Nanobody variants against a peptidase propeptide and YPEB domain-containing protein

The target is a peptidase propeptide and YPEB domain-containing protein from Alphaproteobacteria.

Target sequence: MLKPILCAAALAWAVTPALAADEQDMASAEETAKVAEAIARIGCKPDPQAGVEKERDDLYEVDDAQCEIGQYDIKLNADFVITSMTLD

Starting nanobody, numbered sequentially along the chain: QVQLVESGGGVVQPGRSLRLSCAASGFTISGGLLGWYRQAPGKQRELVASIIVIVGITNYADSVKGRFTISRDNSKNTMYLQMNSLKPEDTAVYYCAKLEVVGGEFVRYWGQGTQVTVSS

The two are predicted to dock like this:
Amino acid sequence: MLKPILCAAALAWAVTPALAADEQDMASAEETAKVAEAIARIGCKPDPQAGVEKERDDLYEVDDAQCEIGQYDIKLNADFVITSMTLD
Amino acid sequence: QVQLVESGGGVVQPGRSLRLSCAASGFTISGGLLGWYRQAPGKQRELVASIIVIVGITNYADSVKGRFTISRDNSKNTMYLQMNSLKPEDTAVYYCAKLEVVGGEFVRYWGQGTQVTVSS
Repeated sequence: MLKPILCAAALAWAVTPALAADEQDMASAEETAKVAEAIARIGCKPDPQAGVEKERDDLYEVDDAQCEIGQYDIKLNADFVITSMTLD
Repeated sequence: QVQLVESGGGVVQPGRSLRLSCAASGFTISGGLLGWYRQAPGKQRELVASIIVIVGITNYADSVKGRFTISRDNSKNTMYLQMNSLKPEDTAVYYCAKLEVVGGEFVRYWGQGTQVTVSS
């Protein structure tokens, strides 16, 4: 009856992005630019390799921000206001 | 144009206090990183204290921890350095500075400095 079961073919290609990003999304290019601009005012820049994460619609996170005064993890709210900085 | 003007320097005896002021114009301090640096004769300019104004995070050189306090008054666009228990080794020209990133590079804007002399 149900043999040639082939149909599972679609599984490999469709799954990757959803599984990799289901806990958090990366910020869009526009959002990333706004975050970079916000932290530039306090002498920080994003780590090129870490990027800017968007944990929820109201929370941005910059891991390993490169600041002249040290390396910090930075959180911002939906209005791109810095709400916390933690020394790495 | 960004300008920083220090004031409050002078000659004091060891153990006394001074308060420095840094009046800012051409930008609003509430969204910035500001700091105090000092340069003693024959030495390199060094960070003394800094403040990330929006979150109130401060950082101090080990040599001044517990004696110096950085603060601000956003309504006057002014930063302060309260210097208590002054020692002869605190003798230096003190500069306030604004730090930011422009075009991917760290940029500092300096005041002209105010002399602090601690001597017997």

All structures and binding outcomes here are computed, and none has been measured.

Step 1. Editing the binder's Ile54 to Trp and Ile57 to Thr, both in CDR2, gives a variant predicted to bind more weakly than the start. Ile54 originally grazes target Val81 and Ile82, while Ile57 rests against target Met85. The variant cannot be placed reliably, so added bulk at one site and lost hydrophobic surface at the other are only possible causes. The start remains the parent sequence.

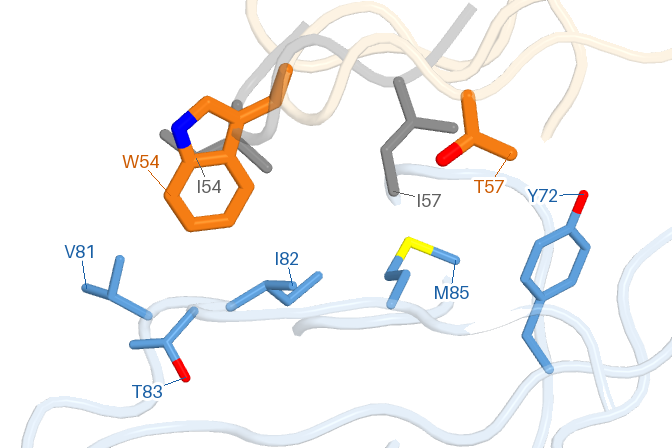
Ile54 to Trp and Ile57 to Thr, with old side chains gray, new ones orange, and target residues including Val81, Ile82 and Met85 blue. These views use one predicted model apiece and draw its polar contacts as dashes; the text counts only contacts that most of the models share.

Step 2. In CDR3, Leu99 to Glu and Arg108 to Lys leave predicted binding about the same. Leu99 lies against target Glu68, and its replacement brings a like charge close to that acid, while Lys108 preserves the arginine's salt bridge to it. The expected repulsion has no evident net cost, but neither edit is kept.

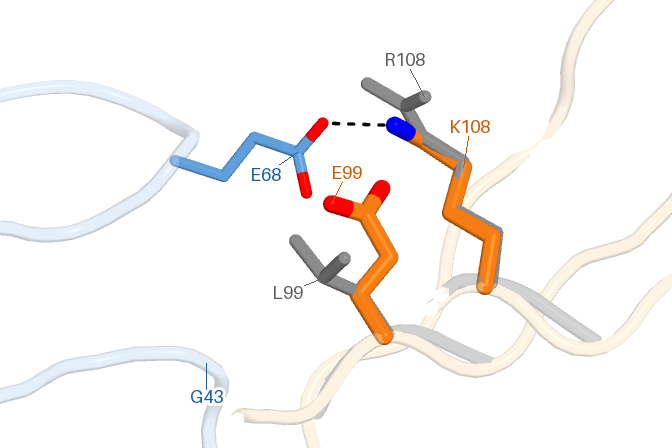
Leu99 to Glu and Arg108 to Lys beside target Gly43 and Glu68.

Step 3. With Phe106 to Pro and Arg108 to Lys, the nanobody is predicted to bind more weakly. The Phe106 ring in CDR3 covers target Gly43, Lys45, Cys67 and Glu68. Proline offers less surface and constrains the backbone, which may explain the loss, although the variant's contacts are uncertain. The parent sequence stands.

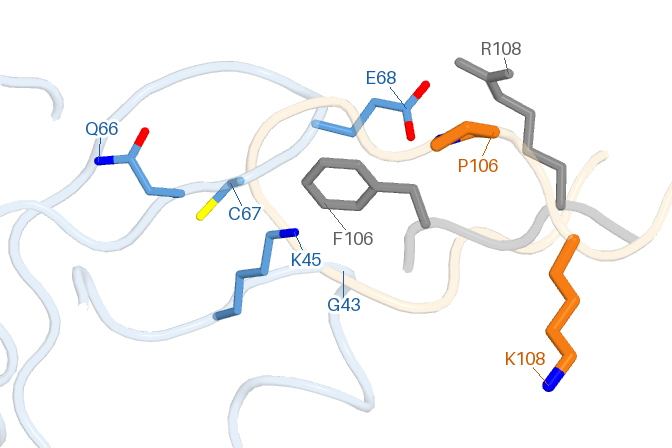
Phe106 to Pro and Arg108 to Lys, overlaid on the parent's pose near target Gly43, Lys45 and Glu68.

Step 4. Ile57 to Met is paired with Phe106 to Leu, and the result is predicted to bind more weakly. The original residues meet target Met85 and the patch around target Cys67, respectively. Both replacements are hydrophobic, suggesting that shape also matters, but no dependable structure shows which is responsible. Both are dropped.

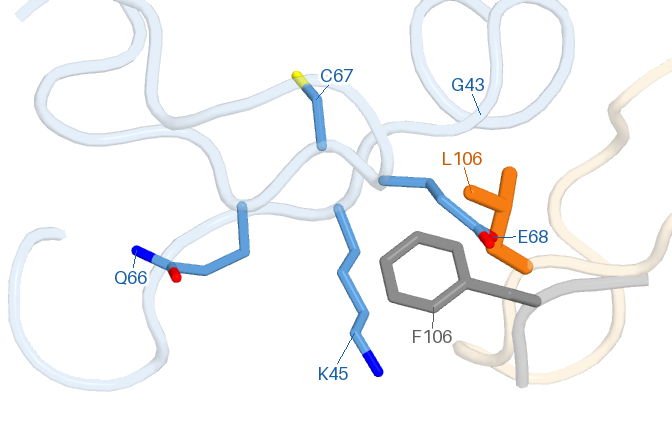
Phe106 to Leu, overlaid on the parent's pose near target Lys45, Cys67 and Glu68.

Step 5. A single CDR1 edit, Leu33 to Val, yields a design predicted to bind more weakly. Leu33 nestles against target Ile42 and Ile69. The shorter valine plausibly fails to reach across this hydrophobic pair, though its placement is unresolved. Leucine stays.

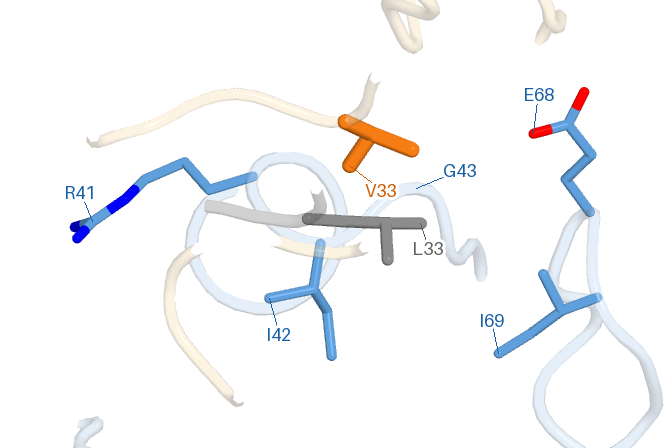
Leu33 to Val beside target Ile42 and Ile69.

Step 6. The variant carrying Ile52 to Val and Phe106 to Lys is predicted to bind more weakly. Ile52 in CDR2 contacts target Ile42, Ile69 and Met85, and valine trims it. Lysine replaces a flat ring with a positive charge that could repel target Lys45. The new binding geometry is too uncertain to assign a cause, and the pair is discarded.

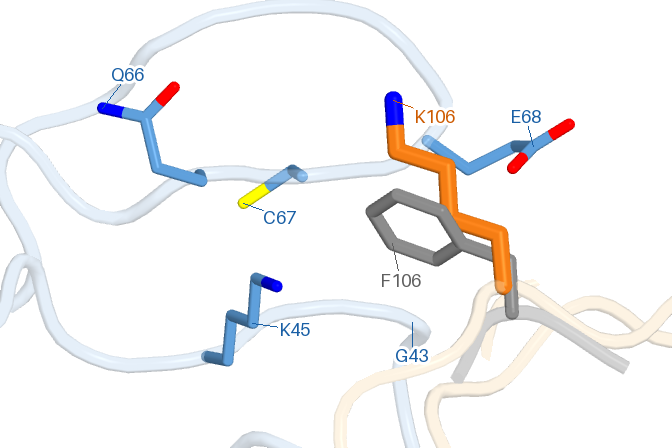
Phe106 to Lys beside target Gly43, Lys45 and Glu68.

Step 7. After Leu99 to Ile and Val101 to Ile, the nanobody is predicted to bind more weakly. In the parent sequence, Leu99 meets target Glu68, while Val101 fits against target Ala40, Gly43 and Cys44 and shares a backbone hydrogen bond with Ala40. That fit may leave little room for isoleucine, but the variant has no reliable pose and either edit could matter. Neither is retained.

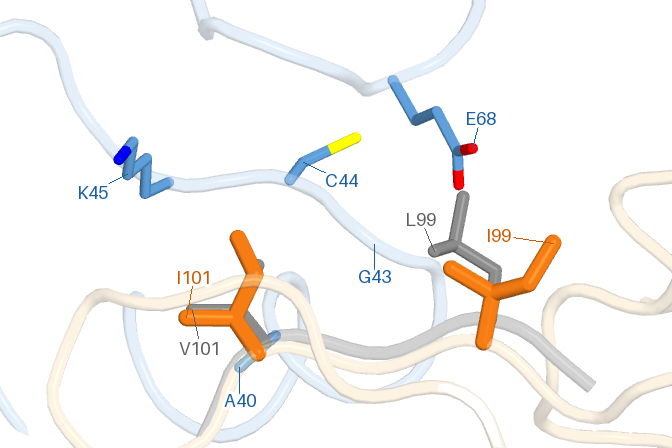
Val101 to Ile and Leu99 to Ile near target Ala40, Cys44 and Glu68.

Step 8. Gly32 to Tyr in CDR1, together with Ile52 to Val, gives a design predicted to bind more tightly. Glycine only skims target Arg41 and Ile42, whereas tyrosine lies against Arg41, a residue well suited to aromatic partners. Val52 keeps target Ile42 and Met85 but gives up Ile69. The added ring is a plausible source of the gain, though the edits are not separated. Both enter the parent sequence.

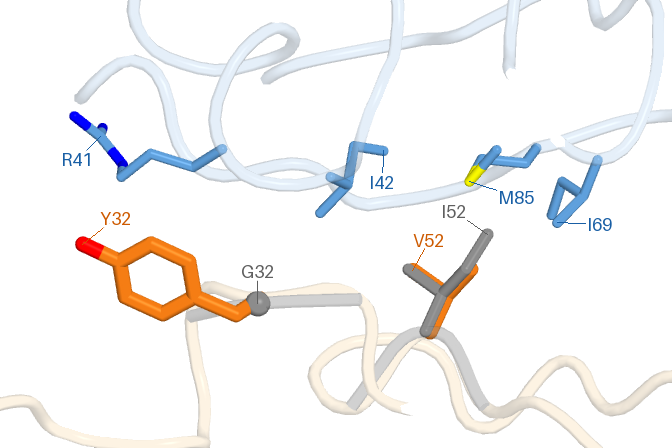
Ile52 to Val and Gly32 to Tyr with target Arg41, Ile42, Ile69 and Met85.

Step 9. With Ile57 to Leu alone, the nanobody is predicted to bind more tightly. Leucine maintains the contact with target Met85 and adds one with target Tyr72. Since the two side chains are isomers, the benefit probably comes from moving the branch farther from the backbone. The edit is carried forward.

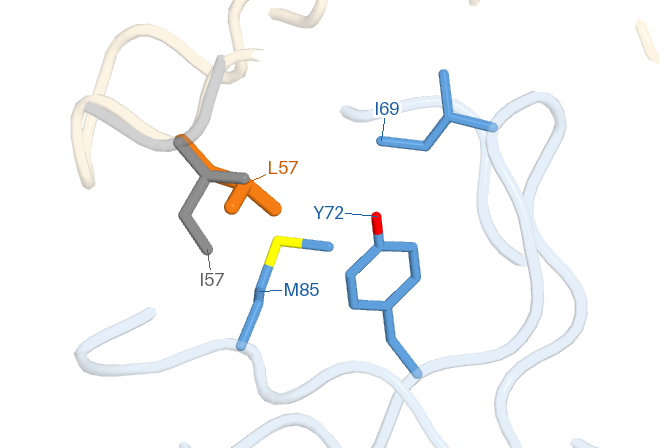
Ile57 to Leu beside target Tyr72 and Met85.

Step 10. Gly31 to Trp and Leu33 to Glu produce a variant predicted to bind more weakly. Gly31 lightly touches target Arg41 and Ile42, while tryptophan reaches target Val81. Glu33 retains the backbone hydrogen bond that Leu33 now makes to target Arg41, along with the Ile42 contact, but loses Ile69. A charge on this hydrophobic patch is a likely penalty, and both edits are dropped.

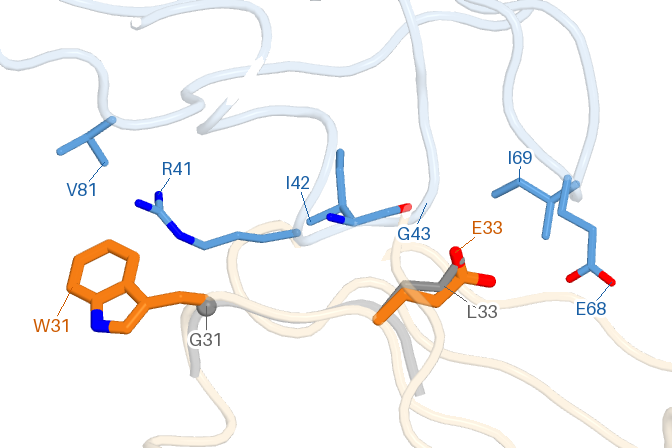
Leu33 to Glu and Gly31 to Trp near target Ile42, Ile69 and Val81.

Step 11. Gly104 to Asp in CDR3 makes no appreciable difference to predicted binding. The backbone hydrogen bond to target Lys45 persists, and aspartate adds a salt bridge to the same residue. The cost of stripping water from the charges, or of losing glycine's flexibility, may offset that gain. The parent sequence keeps glycine.

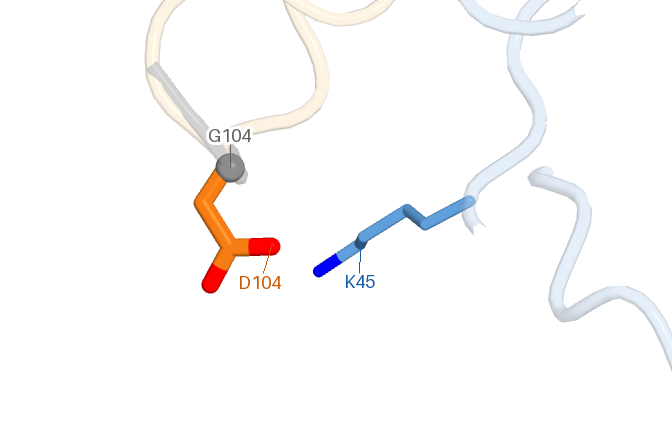
Gly104 to Asp beside target Lys45.

Step 12. Combining Leu99 to Met with Arg108 to Lys gives a nanobody predicted to bind more tightly. Methionine exchanges leucine's contact with target Glu68 for glancing contacts with target Arg41, Ile42, Gly43 and Glu68. Lysine keeps the salt bridge to Glu68. These contacts do not explain the improvement, and the edits join the parent sequence as a pair.

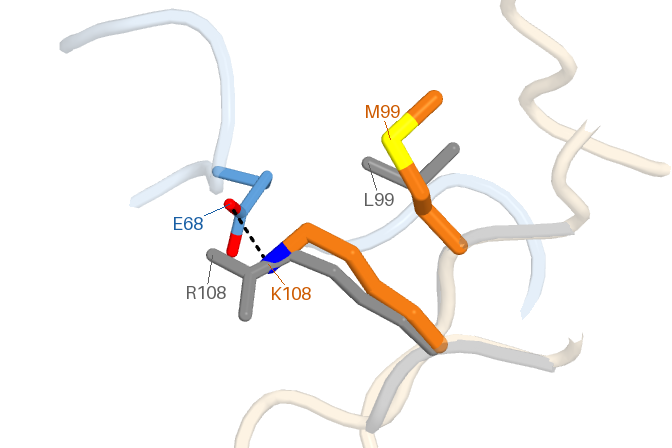
Leu99 to Met and Arg108 to Lys beside target Glu68.

Step 13. The design with Val55 to Thr and Glu100 to Gln is predicted to bind much more weakly. Val55 in CDR2 sits against target Ile82, Thr83 and Met85, but the similarly sized, polar threonine merely brushes Ile82. Gln100 still meets target Arg41, without glutamate's complementary charge. Elsewhere, binder Leu33 loses its hydrogen bond to Arg41, and binder Ile54 its hold on Ile82. A loosened CDR2 may unsettle the wider interface, though either edit could contribute. Neither is kept.

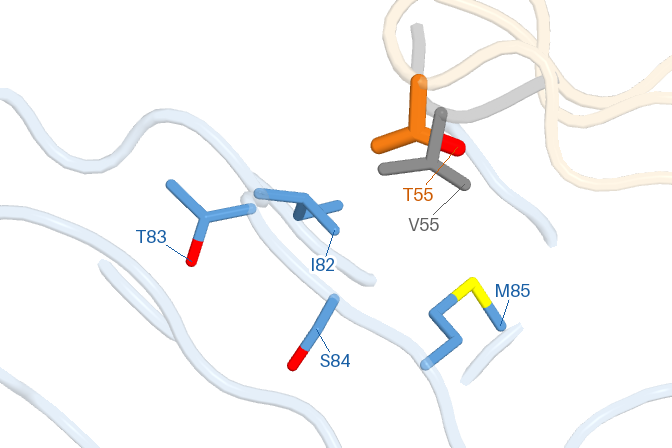
Val55 to Thr beside target Ile82, Thr83 and Met85.

Step 14. Following Phe106 to Thr, the nanobody is predicted to bind more weakly. Threonine touches target Glu68 and forms a hydrogen bond with it, but forfeits the ring's contacts with target Gly43, Lys45 and Cys67. Broad coverage appears to be worth more here than the polar bond, and phenylalanine stays.

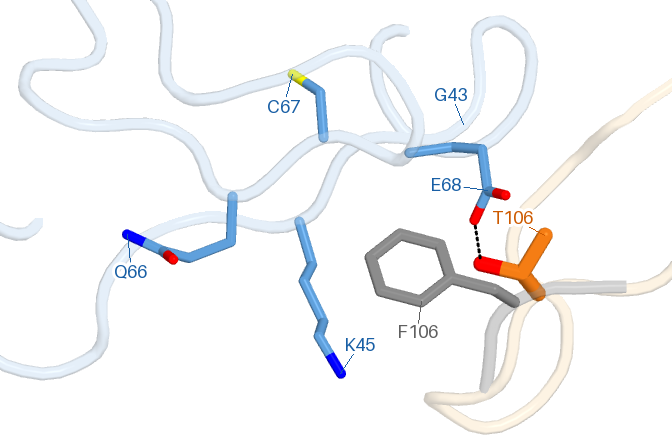
Phe106 to Thr with target Gly43, Lys45, Cys67 and Glu68.

Step 15. Tyr32 to Trp and Ser50 to Gly make a variant predicted to bind more weakly. Tryptophan still rests on target Arg41, while glycine removes a faint CDR2 contact with target Ile69. Binder Tyr37 and Asn59 gain hydrogen bonds to target Glu68 and the Ile69 backbone, respectively, but binder Ile54 loses target Ile82. This suggests an unfavorable shift in how the nanobody sits. The parent sequence is unchanged.

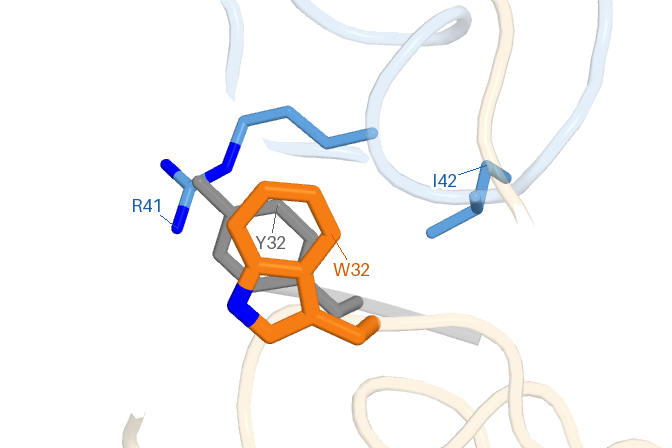
Tyr32 to Trp beside target Arg41 and Ile42.

Step 16. With Asn59 to Phe in CDR2, the design is predicted to bind more weakly. Asparagine lies just within reach of target Ile69 and Tyr72, whereas the ring finds no consistent partner. Binder Val101 gains a contact with target Lys45, so the contacts offer no clear reason for the decline. The edit is set aside.

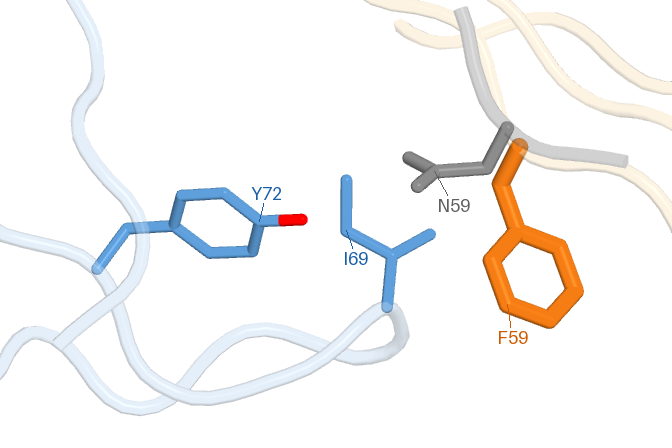
Asn59 to Phe near target Ile69 and Tyr72.

Step 17. Val55 to Ala and Phe106 to His give a nanobody predicted to bind much more weakly. Of valine's contacts, alanine retains only a trace of target Met85. Histidine forms a hydrogen bond with the target Gly43 backbone and keeps Cys67 and Glu68, but loses Lys45. As in step 13, binder Leu33 loses its hydrogen bond and binder Ile54 its contact with target Ile82. The recurrence points toward position 55 without isolating it, and both edits are discarded.

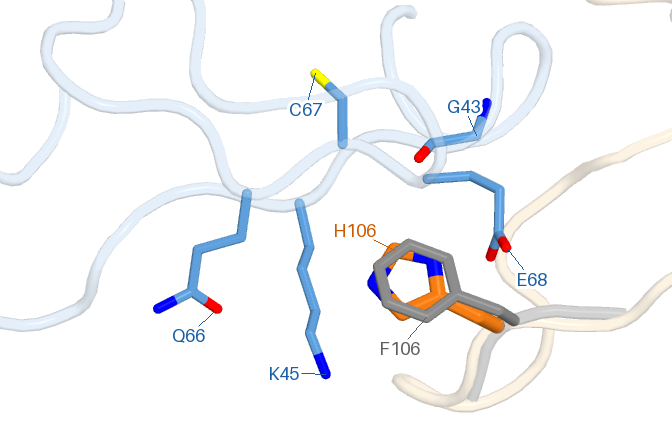
Phe106 to His with target Gly43, Lys45, Cys67 and Glu68.

The best design of the series is the parent sequence from step 12, carrying Gly32 to Tyr, Ile52 to Val, Ile57 to Leu, Leu99 to Met and Arg108 to Lys. It is predicted to bind much more tightly than the start, and its interface is modelled with confidence.

Final sequence: QVQLVESGGGVVQPGRSLRLSCAASGFTISGYLLGWYRQAPGKQRELVASIVVIVGLTNYADSVKGRFTISRDNSKNTMYLQMNSLKPEDTAVYYCAKMEVVGGEFVKYWGQGTQVTVSS

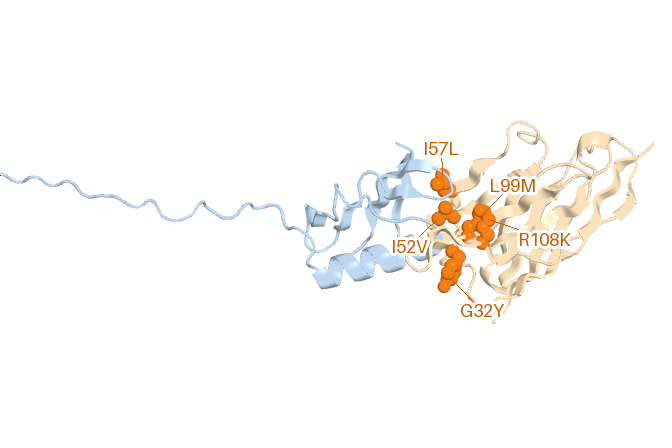
The final complex, with the target pale blue, the binder pale orange and the side chains that differ from the start as orange spheres.

Against this target, the predictions favor well-fitted aliphatic side chains over its hydrophobic surface. Binder Leu33 covers target Ile42 and Ile69, Val52 spans target Ile42 and Met85, Ile54 and Val55 follow the target stretch from Val81 to Met85, and Leu57 reaches target Tyr72 and Met85. They also favor aromatic rings at two binder sites, Tyr32 against target Arg41 and Phe106 across target Gly43, Lys45, Cys67 and Glu68.

In CDR3, the preferred design keeps Glu100 beside target Arg41, a compact Val101 with a backbone bond to target Ala40, and a backbone bond from Gly104 to target Lys45. A positive charge at binder position 108 pairs with target Glu68, faring best as lysine accompanied by Met99.

The predictions argue against shortening binder Leu33, replacing Phe106 or putting phenylalanine at position 59. Paired edits also caution against a charge at position 33 and, most strongly, a smaller or polar residue at position 55. Added hydrogen bonds and salt bridges bring no predicted advantage in the variants that gain them through an edited side chain, so the predictions favor preserving hydrophobic coverage first.